A nanobody against a Ralstonia phage protein

The surface this nanobody covers on its target, a phage protein from Ralstonia, centres on a beta strand in which charged and hydrophobic side chains sit side by side. Neighbouring loops and the end of the target chain lie along its edges. All structures and outcomes here come from computational prediction, and none has been tested in the laboratory.

Target sequence: MSTQIEALKSLQLNQAVLAGKIIEVNALEQGGYATVIAQPARDEYHSPGRVNVISARRLGNKDDVVRVLVECGGYGQRVNGAKGQWMKTINTYRAVE

Starting nanobody: QVQLQESGGGLVQAGGSLRLSCAASGRTSGIQAMGWFRQAPGKEREFVAAIDLYDDDTNYADSVKGRFTISRDNAKNTVYLQMNSLKPEDTAVYYCAASKVYYSKGRFDYWGQGTQVTVSS

Folding the sequences together gives this model.
């Protein structure tokens, strides 16, 4: 009980702890890394999730099982669709390093 | 960057006890695990104990199970190693370690300078 409450208090606003198995690691042209982490399916009726984590340092290698604190953010991207122009929101996760 | 400072080492007779402490300072946000390693002269550094700071799960080397206990201060990034029933084979430099990425295989990114533990017969 108290451990879970203390963990919630230690997270800052717009942070999350992400866990899973690394399935891809891509070096970025401008420096840093994008790491794709596969997350366990909630149960047998759901597909496993995927999250992309941006970091300055390499977080690990393919097949490593990891857990990392990230800052949740994002940006808007204007796109043209069938019903005219609209704003697409792109979510980002950046490792706390 | 994270700085780790060990304390509590010293000389003790076989069968005695010591308690090591390690305080983390600097950019401590996001530390996922802390632990202890040791290195005797002429030997490779070996794992001793670790604690997962997310759920307080602990893990120990077989050579220390039942004799050593790792714990932490919930309000601070400080971990302890209580060492009981010490043997001359426990003589080593003990290093504190920390990681901002938890690995199921026990990798650590930050290391302290070490504290000497000497167990005499």
């Amino acid at each position: 009980m108290s451990t879970q409450i203390e963990a919630l208090k230690s997270l800052q606003l717009n942070q999350a702890v992400l866990a899973g198995k690394i399935i891809e690691v891509n070096a970025l042209e401008q420096g840093g890394y994008a790491t794709v982490i596969a997350q366990p399916a909630r149960d047998e009726y759901h597909s496993p999730g995927r999250v992309n984590v941006i970091s300055a340092r390499r977080l690990g290698n393919k097949d490593d099982v990891v857990r990392v604190l990230v800052e949740c953010g994002g940006y808007g991207q204007r796109v043209n669709g069938a019903k005219g122009q609209w704003m697409k929101t792109i979510n980002t996760y950046r490792a706390v390093e | 960057q994270v700085q780790l400072q060990e304390s509590g080492g010293g000389l003790v007779q076989a069968g005695g006890s010591l308690r090591l402490s390690c305080a983390a300072s600097g950019r401590t946000s996001g530390i996922q695990a802390m632990g202890w390693f040791r290195q005797a002269p002429g030997k490779e550094r070996e794992f001793v104990a670790a604690i997962d700071l997310y759920d307080d799960d602990t893990n120990y080397a077989d050579s220390v199970k039942g004799r050593f206990t790792i714990s932490r201060d919930n309000a601070k990034n400080t971990v302890y190693l209580q060492m009981n029933s010490l043997k001359p084979e426990d003589t080593a430099v003990y290093y504190c370690a920390a990681s901002k990425v938890y690995y199921s295989k026990g990798r650590f990114d930050y290391w302290g300078q070490g504290t000497q533990v000497t167990v005499s017969s």

Residues are numbered sequentially along each chain, without an antibody numbering scheme. At the start, the binder's three variable loops, CDR1, CDR2 and CDR3, converge on the target's Arg67, and CDR3 makes backbone hydrogen bonds to the strand that carries it. Each round makes substitutions in the binder and is compared with the current lead, initially the starting design.

1. What does D52E do in CDR2? Predicted affinity falls. The binder's Asp52 forms a salt bridge with the target's Arg67, whereas the glutamate variant has no reliably modelled binding position. The charge is unchanged and the side chain is only one carbon longer, which suggests that the placement of the carboxylate matters. Asp52 stays.

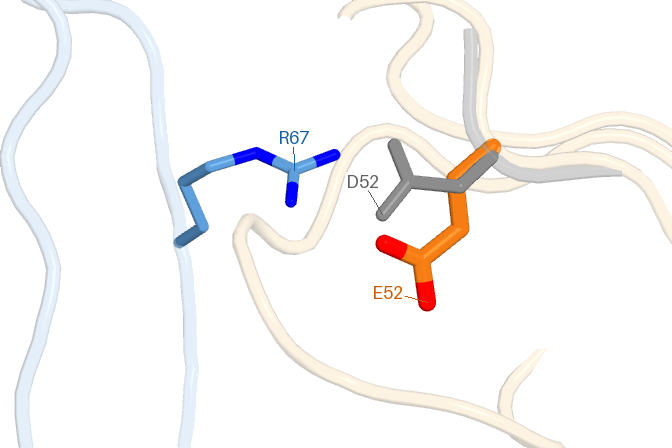
D52E is shown on the earlier design's pose near the target's Arg67, with the old side chain gray, the new one orange and target residues blue. Throughout, dashed lines are the polar contacts of just the one model drawn; the text follows the consensus of the predictions, so the two can differ.

2. How do Y102R and R107N fare together in CDR3? They lower predicted affinity. The binder's Tyr102 lies against the target's Arg67 and shares a backbone hydrogen bond with it, while the binder's Arg107 forms a salt bridge with the target's Asp64. The variant cannot be placed with confidence. Putting one arginine beside another could be repulsive, and asparagine cannot make a salt bridge, so either change might be responsible. Neither is kept.

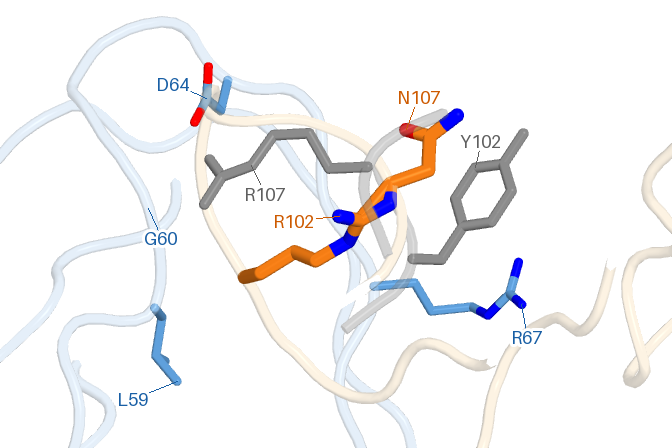
Y102R and R107N are laid onto the earlier pose, with the target's Leu59, Gly60, Asp64 and Arg67.

3. What comes of S29D in CDR1 with D52Y in CDR2? Again predicted affinity falls, and no dependable pose emerges. The binder's Ser29 only grazes the target's Gln15, Leu69 and Val96, but Asp52 supplies a salt bridge to the target's Arg67 that a bulky, neutral tyrosine cannot. That loss is a plausible cause, although S29D may contribute. The starting design remains the current lead.

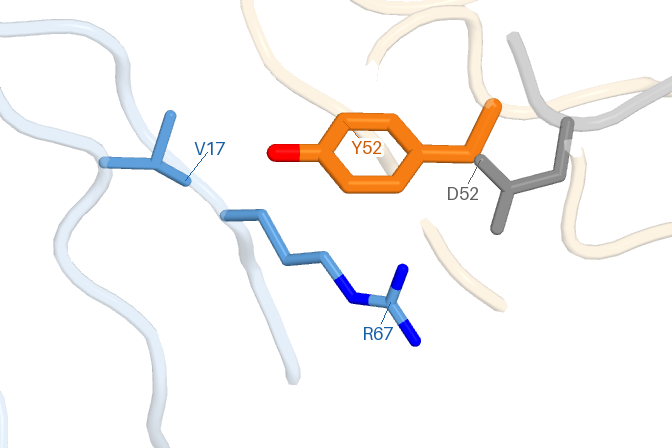
D52Y is shown with the target's Val17 and Arg67.

4. What is the effect of Y102W in CDR3? Predicted affinity rises. Like the tyrosine, the binder's Trp102 rests against the target's Arg67 and hydrogen bonds to it backbone to backbone, but it also reaches the target's Val65 and Val66. The larger ring system probably helps by covering more of the hydrophobic strand while still offering an aromatic face to the arginine. Y102W is carried forward.

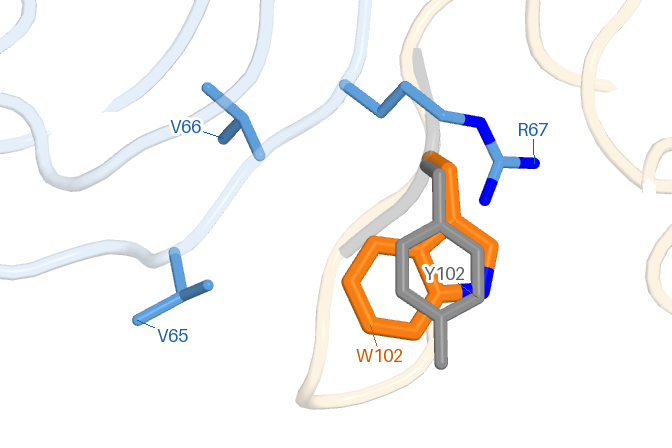
Y102W is shown with the target's Val65, Val66 and Arg67.

5. What happens with A33V in CDR1 and D57E in CDR2? The pair raises predicted affinity and joins the current lead. Neither position touches the target consistently, before or after, so the contacts do not explain the gain. An indirect effect on loop shape is possible, and the two contributions cannot be separated.

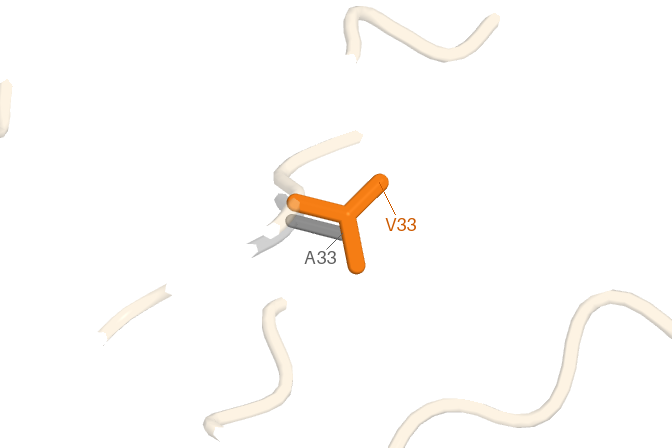
A33V is shown with no target residue close enough to draw.

6. How does the design respond to K100Y in CDR3? Its predicted affinity drops. The binder's Lys100 lies against Glu97, the target's final residue, and hydrogen bonds to its backbone. With tyrosine the nanobody takes a different pose, in which Tyr100 rests on the target's Asn26 and its backbone hydrogen bonds to the target's Asn52. A flexible, positive side chain suits an acidic chain end, and losing it may loosen the original arrangement. Lys100 is retained.

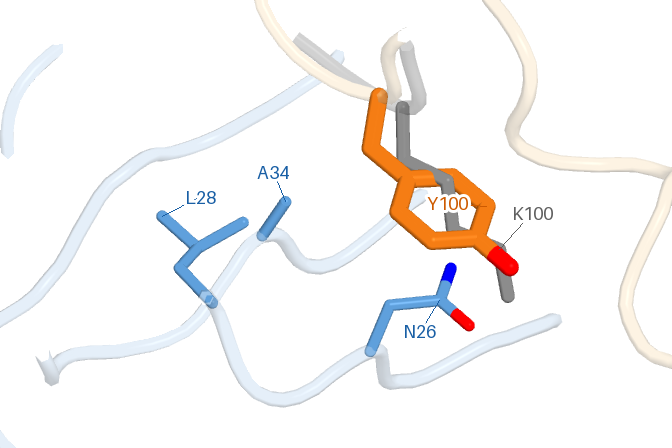
K100Y is shown with the old binder laid onto the new pose, beside the target's Asn26, Leu28 and Ala34.

7. Where does S29D in CDR1 with D55Y in CDR2 leave the design? Predicted affinity falls, and both substitutions are dropped. Binder position 29 stays peripheral, brushing the target's Gln12 and Val96 in place of Leu69 and Val96. Asp55 scarcely meets the target's Thr3 and Gln4, whereas Tyr55 settles against Thr3 and Arg67. Meanwhile the binder's Gln32 trades a hydrogen bond from its own backbone to the target's Arg67 for one to that arginine's backbone, and Trp102 loses its packing with the target's Val65. The new contacts may come at the expense of the central fit, though neither substitution is isolated.

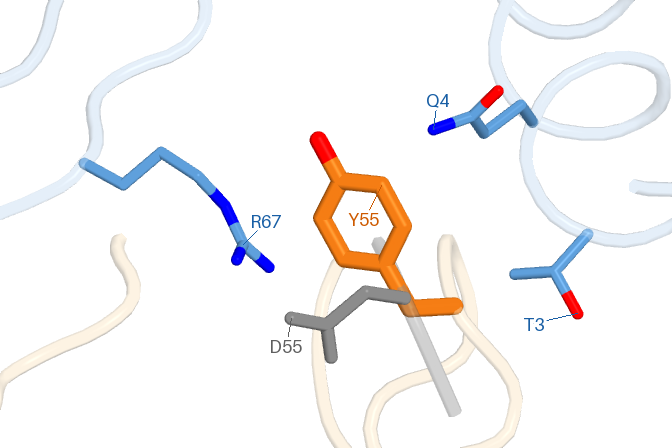
D55Y is shown with the target's Thr3, Gln4 and Arg67.

8. What follows from Q32I in CDR1 together with K100Y in CDR3? Predicted affinity falls sharply, and the binding position becomes uncertain. In the current lead, Gln32 hydrogen bonds to the target's Arg67 through both side chain and backbone, and Lys100 holds the target's Glu97. Isoleucine has no polar side chain for such bonding, and K100Y is already unfavourable alone. The pair is discarded without showing what Q32I does by itself.

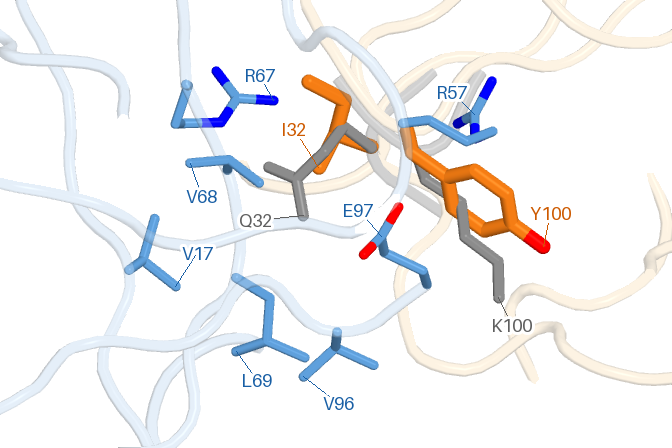
K100Y and Q32I are laid onto the earlier pose, with target residues including Val17, Arg67 and Glu97.

9. What does S99N do in CDR3? It brings a large fall in predicted affinity and is not kept. The binder's Ser99 has no lasting contact with the target, yet the asparagine variant lacks a credible pose. No lost contact accounts for this, although the position directly precedes the binding stretch of CDR3 and could influence its shape.

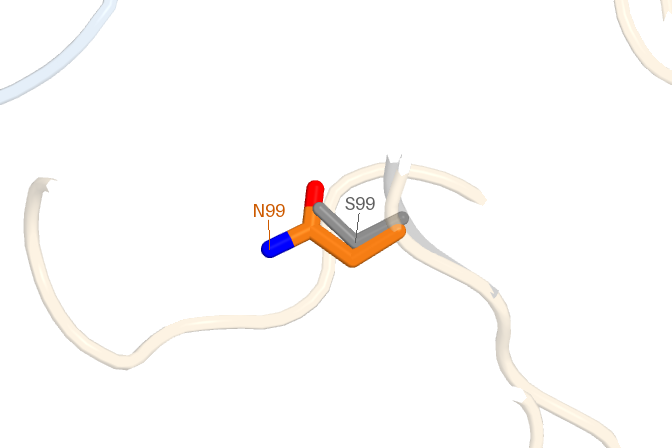
S99N is laid onto the earlier pose, with no target residue near enough to draw.

10. How does Q32I in CDR1 fare alongside D55M in CDR2? Predicted affinity rises, and both enter the current lead. In place of glutamine's hydrogen bonds to the target's Arg67, Ile32 packs against Val17, Arg67 and Val68. Position 55 remains marginal, with methionine brushing the target's Arg67 where aspartate brushed Thr3 and Gln4. The pose also shifts: the binder's Tyr54 leaves Arg67 for the target's Leu11 and Leu69, and the binder's Glu57 gains a salt bridge to Arg67. Better hydrophobic coverage and the added charge pairing probably both help, but the credit belongs to the pair.

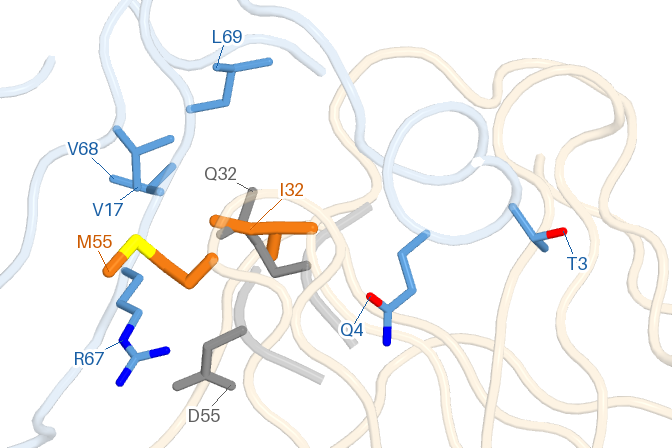
Q32I and D55M are shown with the target's Thr3, Gln4, Val17, Arg67, Val68 and Leu69.

11. What is the result of K105D in CDR3? Predicted affinity is essentially unchanged, so the current lead stands. The binder's Lys105 has no regular target contact, while Asp105 brings a negative charge near the target's Asp64. At the same time the binder's Arg107 regains its salt bridge to Asp64, which is present at the start but missing in the current lead. Repulsion and attraction may roughly cancel.

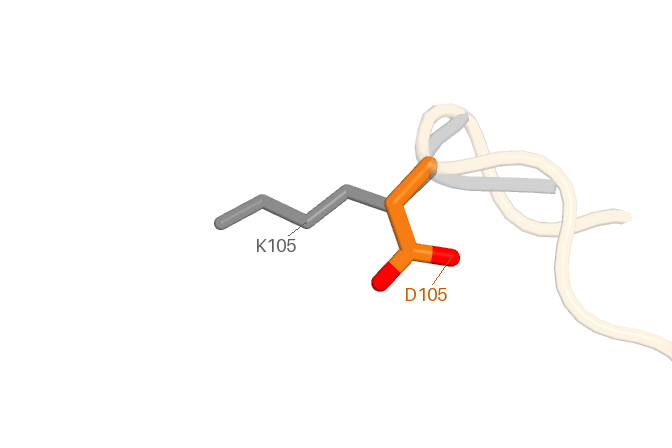
K105D is shown with no target residue close enough to draw.

12. What if K100Y and K105D are combined in CDR3? Predicted affinity falls steeply, and neither is adopted. The current lead has Lys100 against the target's Glu97 and Lys105 free of steady contact, while the variant cannot be positioned reliably. Since K105D alone makes little difference, suspicion rests on losing Lys100, in line with round 6, though removing both positive charges could add to the effect.

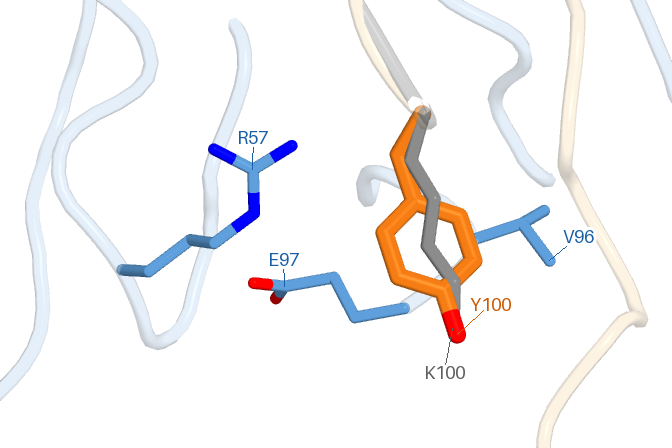
K100Y is laid onto the earlier pose, with the target's Arg57, Val96 and Glu97.

13. How does S99N in CDR3 behave now that the current lead carries Ile32 and Met55? As in round 9, predicted affinity falls a long way. The binder's Ser99 still makes no consistent target contact, and the variant again has no trustworthy pose. The contacts offer no explanation, and serine stays.

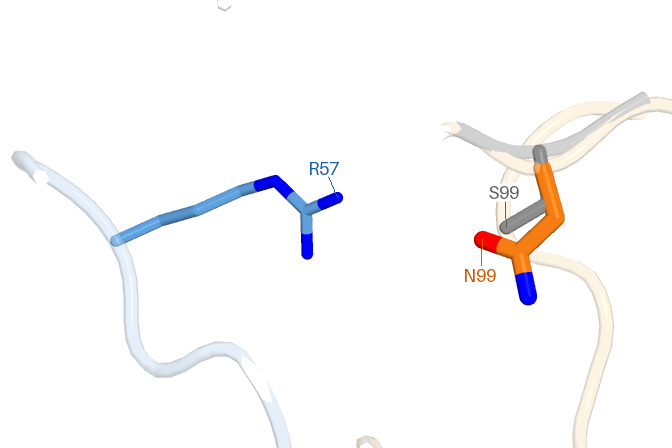
S99N is laid onto the earlier pose, near the target's Arg57.

14. What do S99N and K105D do together in CDR3? Predicted affinity rises, and the double variant becomes the current lead. Neither serine nor asparagine at binder position 99 holds a target contact. As in round 11, replacing the unengaged Lys105 puts an aspartate near the target's Asp64, and the binder's Arg107 bridges to Asp64. Those same changes bring no gain without S99N, which is itself strongly unfavourable alone, so the contacts leave the result unexplained. The two substitutions appear to depend on each other, perhaps through the shape of the loop.

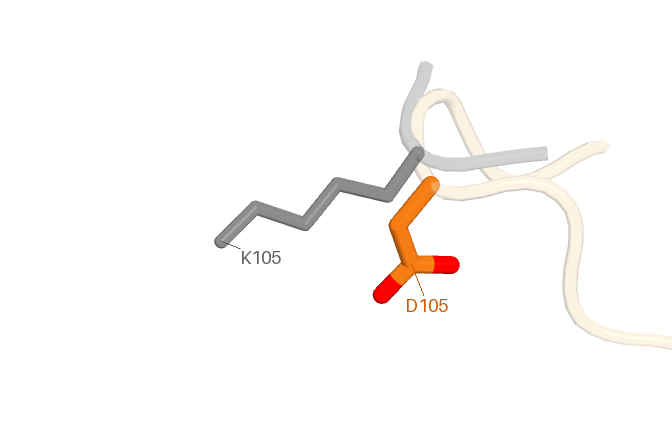
K105D is shown with no target residue within drawing range.

15. What comes of I32W in CDR1 with E57W in CDR2? The fall in predicted affinity is large, and no convincing pose remains. The binder's Ile32 fits against the target's Val17, Arg67 and Val68, and its Glu57 forms a salt bridge with Arg67. Tryptophan may be too bulky for the first site and cannot supply the charge at the second. Either could explain the result, and both are set aside.

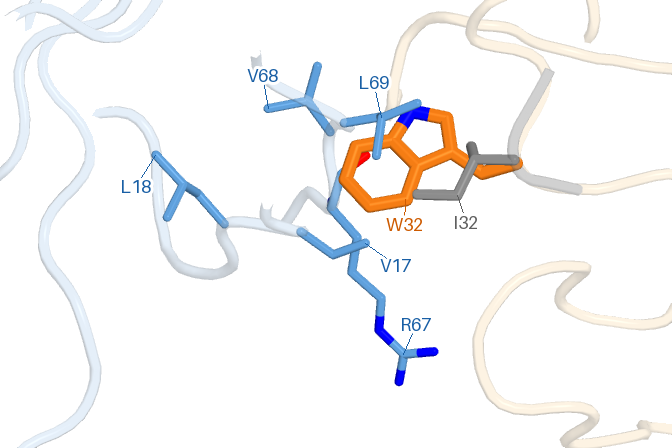
I32W is laid onto the earlier pose, with the target's Val17, Leu18, Arg67, Val68 and Leu69.

16. What is the effect of R107H in CDR3? Predicted affinity drops sharply. The binder's Arg107 forms a salt bridge with the target's Asp64, whereas the histidine variant cannot be modelled in a reliable position. Histidine is shorter and mostly uncharged at neutral pH, so it probably cannot sustain the pairing, which may matter more with the binder's Asp105 nearby. Arg107 stays.

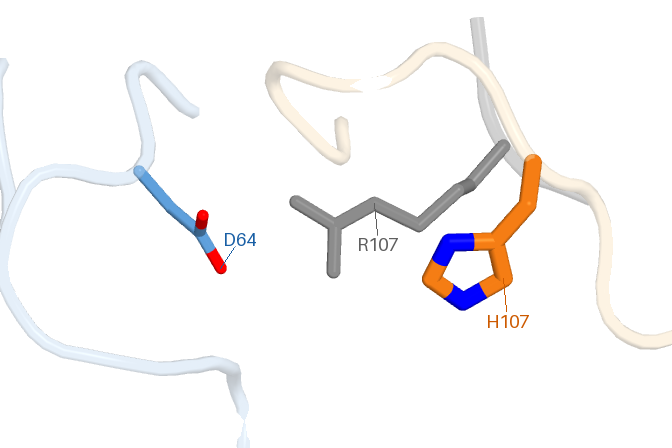
R107H is laid onto the earlier pose, beside the target's Asp64.

17. What happens when I32Q restores the original CDR1 residue at that position? Predicted affinity falls. Where the binder's Ile32 packs against the target's Val17, Arg67 and Val68, glutamine touches only Arg67 and does not recover its earlier hydrogen bonds. The binder's Met55 moves against Val17, evidently without making up the difference. This single substitution shows that isoleucine contributes in this background, probably by matching the hydrophobic valines, and it is kept.

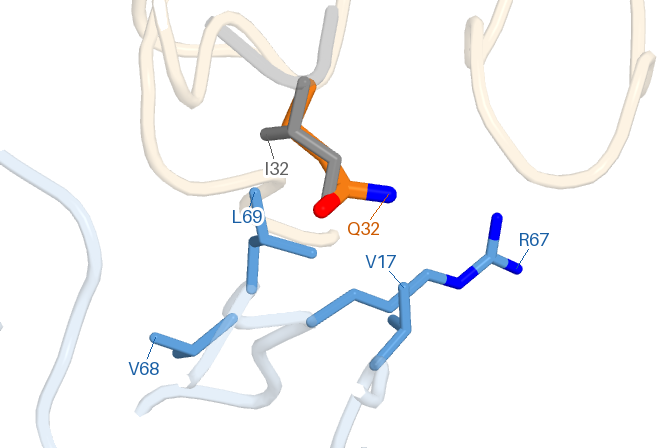
I32Q is shown with the target's Val17, Arg67, Val68 and Leu69.

The best design overall is the one from round 14, carrying Q32I, A33V, D55M, D57E, S99N, Y102W and K105D. Its predicted affinity is far above that of the start, and its interface is modelled with confidence.

Final nanobody: QVQLQESGGGLVQAGGSLRLSCAASGRTSGIIVMGWFRQAPGKEREFVAAIDLYMDETNYADSVKGRFTISRDNAKNTVYLQMNSLKPEDTAVYYCAANKVWYSDGRFDYWGQGTQVTVSS

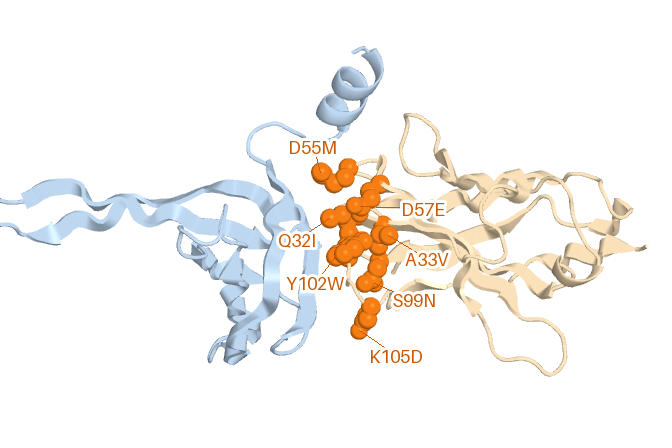
The whole final complex is shown with the target pale blue, the binder pale orange and the side chains that differ from the start as orange spheres.

Against this target, the predictions favour a binder that surrounds Arg67, with a short acidic aspartate at binder position 52, a glutamate at 57 and a large aromatic tryptophan at 102. CDR3 follows the strand, with Trp102 and Ser104 bonding backbone to backbone with the target's Arg67 and Val65. The binder's Val101, Trp102 and Tyr103 cover the target's Val66, and Tyr103 also hydrogen bonds to the backbone of the target's Leu59.

Beside this core, the predictions favour a branched hydrophobic isoleucine at binder position 32, against the target's Val17 and Val68, while the binder's Tyr54 covers Ser10, Leu11, Val17 and Leu69. The acidic edges call for long, positive side chains: the binder's Lys100 at the target's Glu97, and its Arg107 at the target's Asp64.

The predictions argue against lengthening Asp52, putting tyrosine at 100 or histidine at 107, and installing tryptophans at 32 and 57 together. They favour Asn99 only in the company of Asp105, so even a position with no steady target contact has to be judged with the rest of its loop.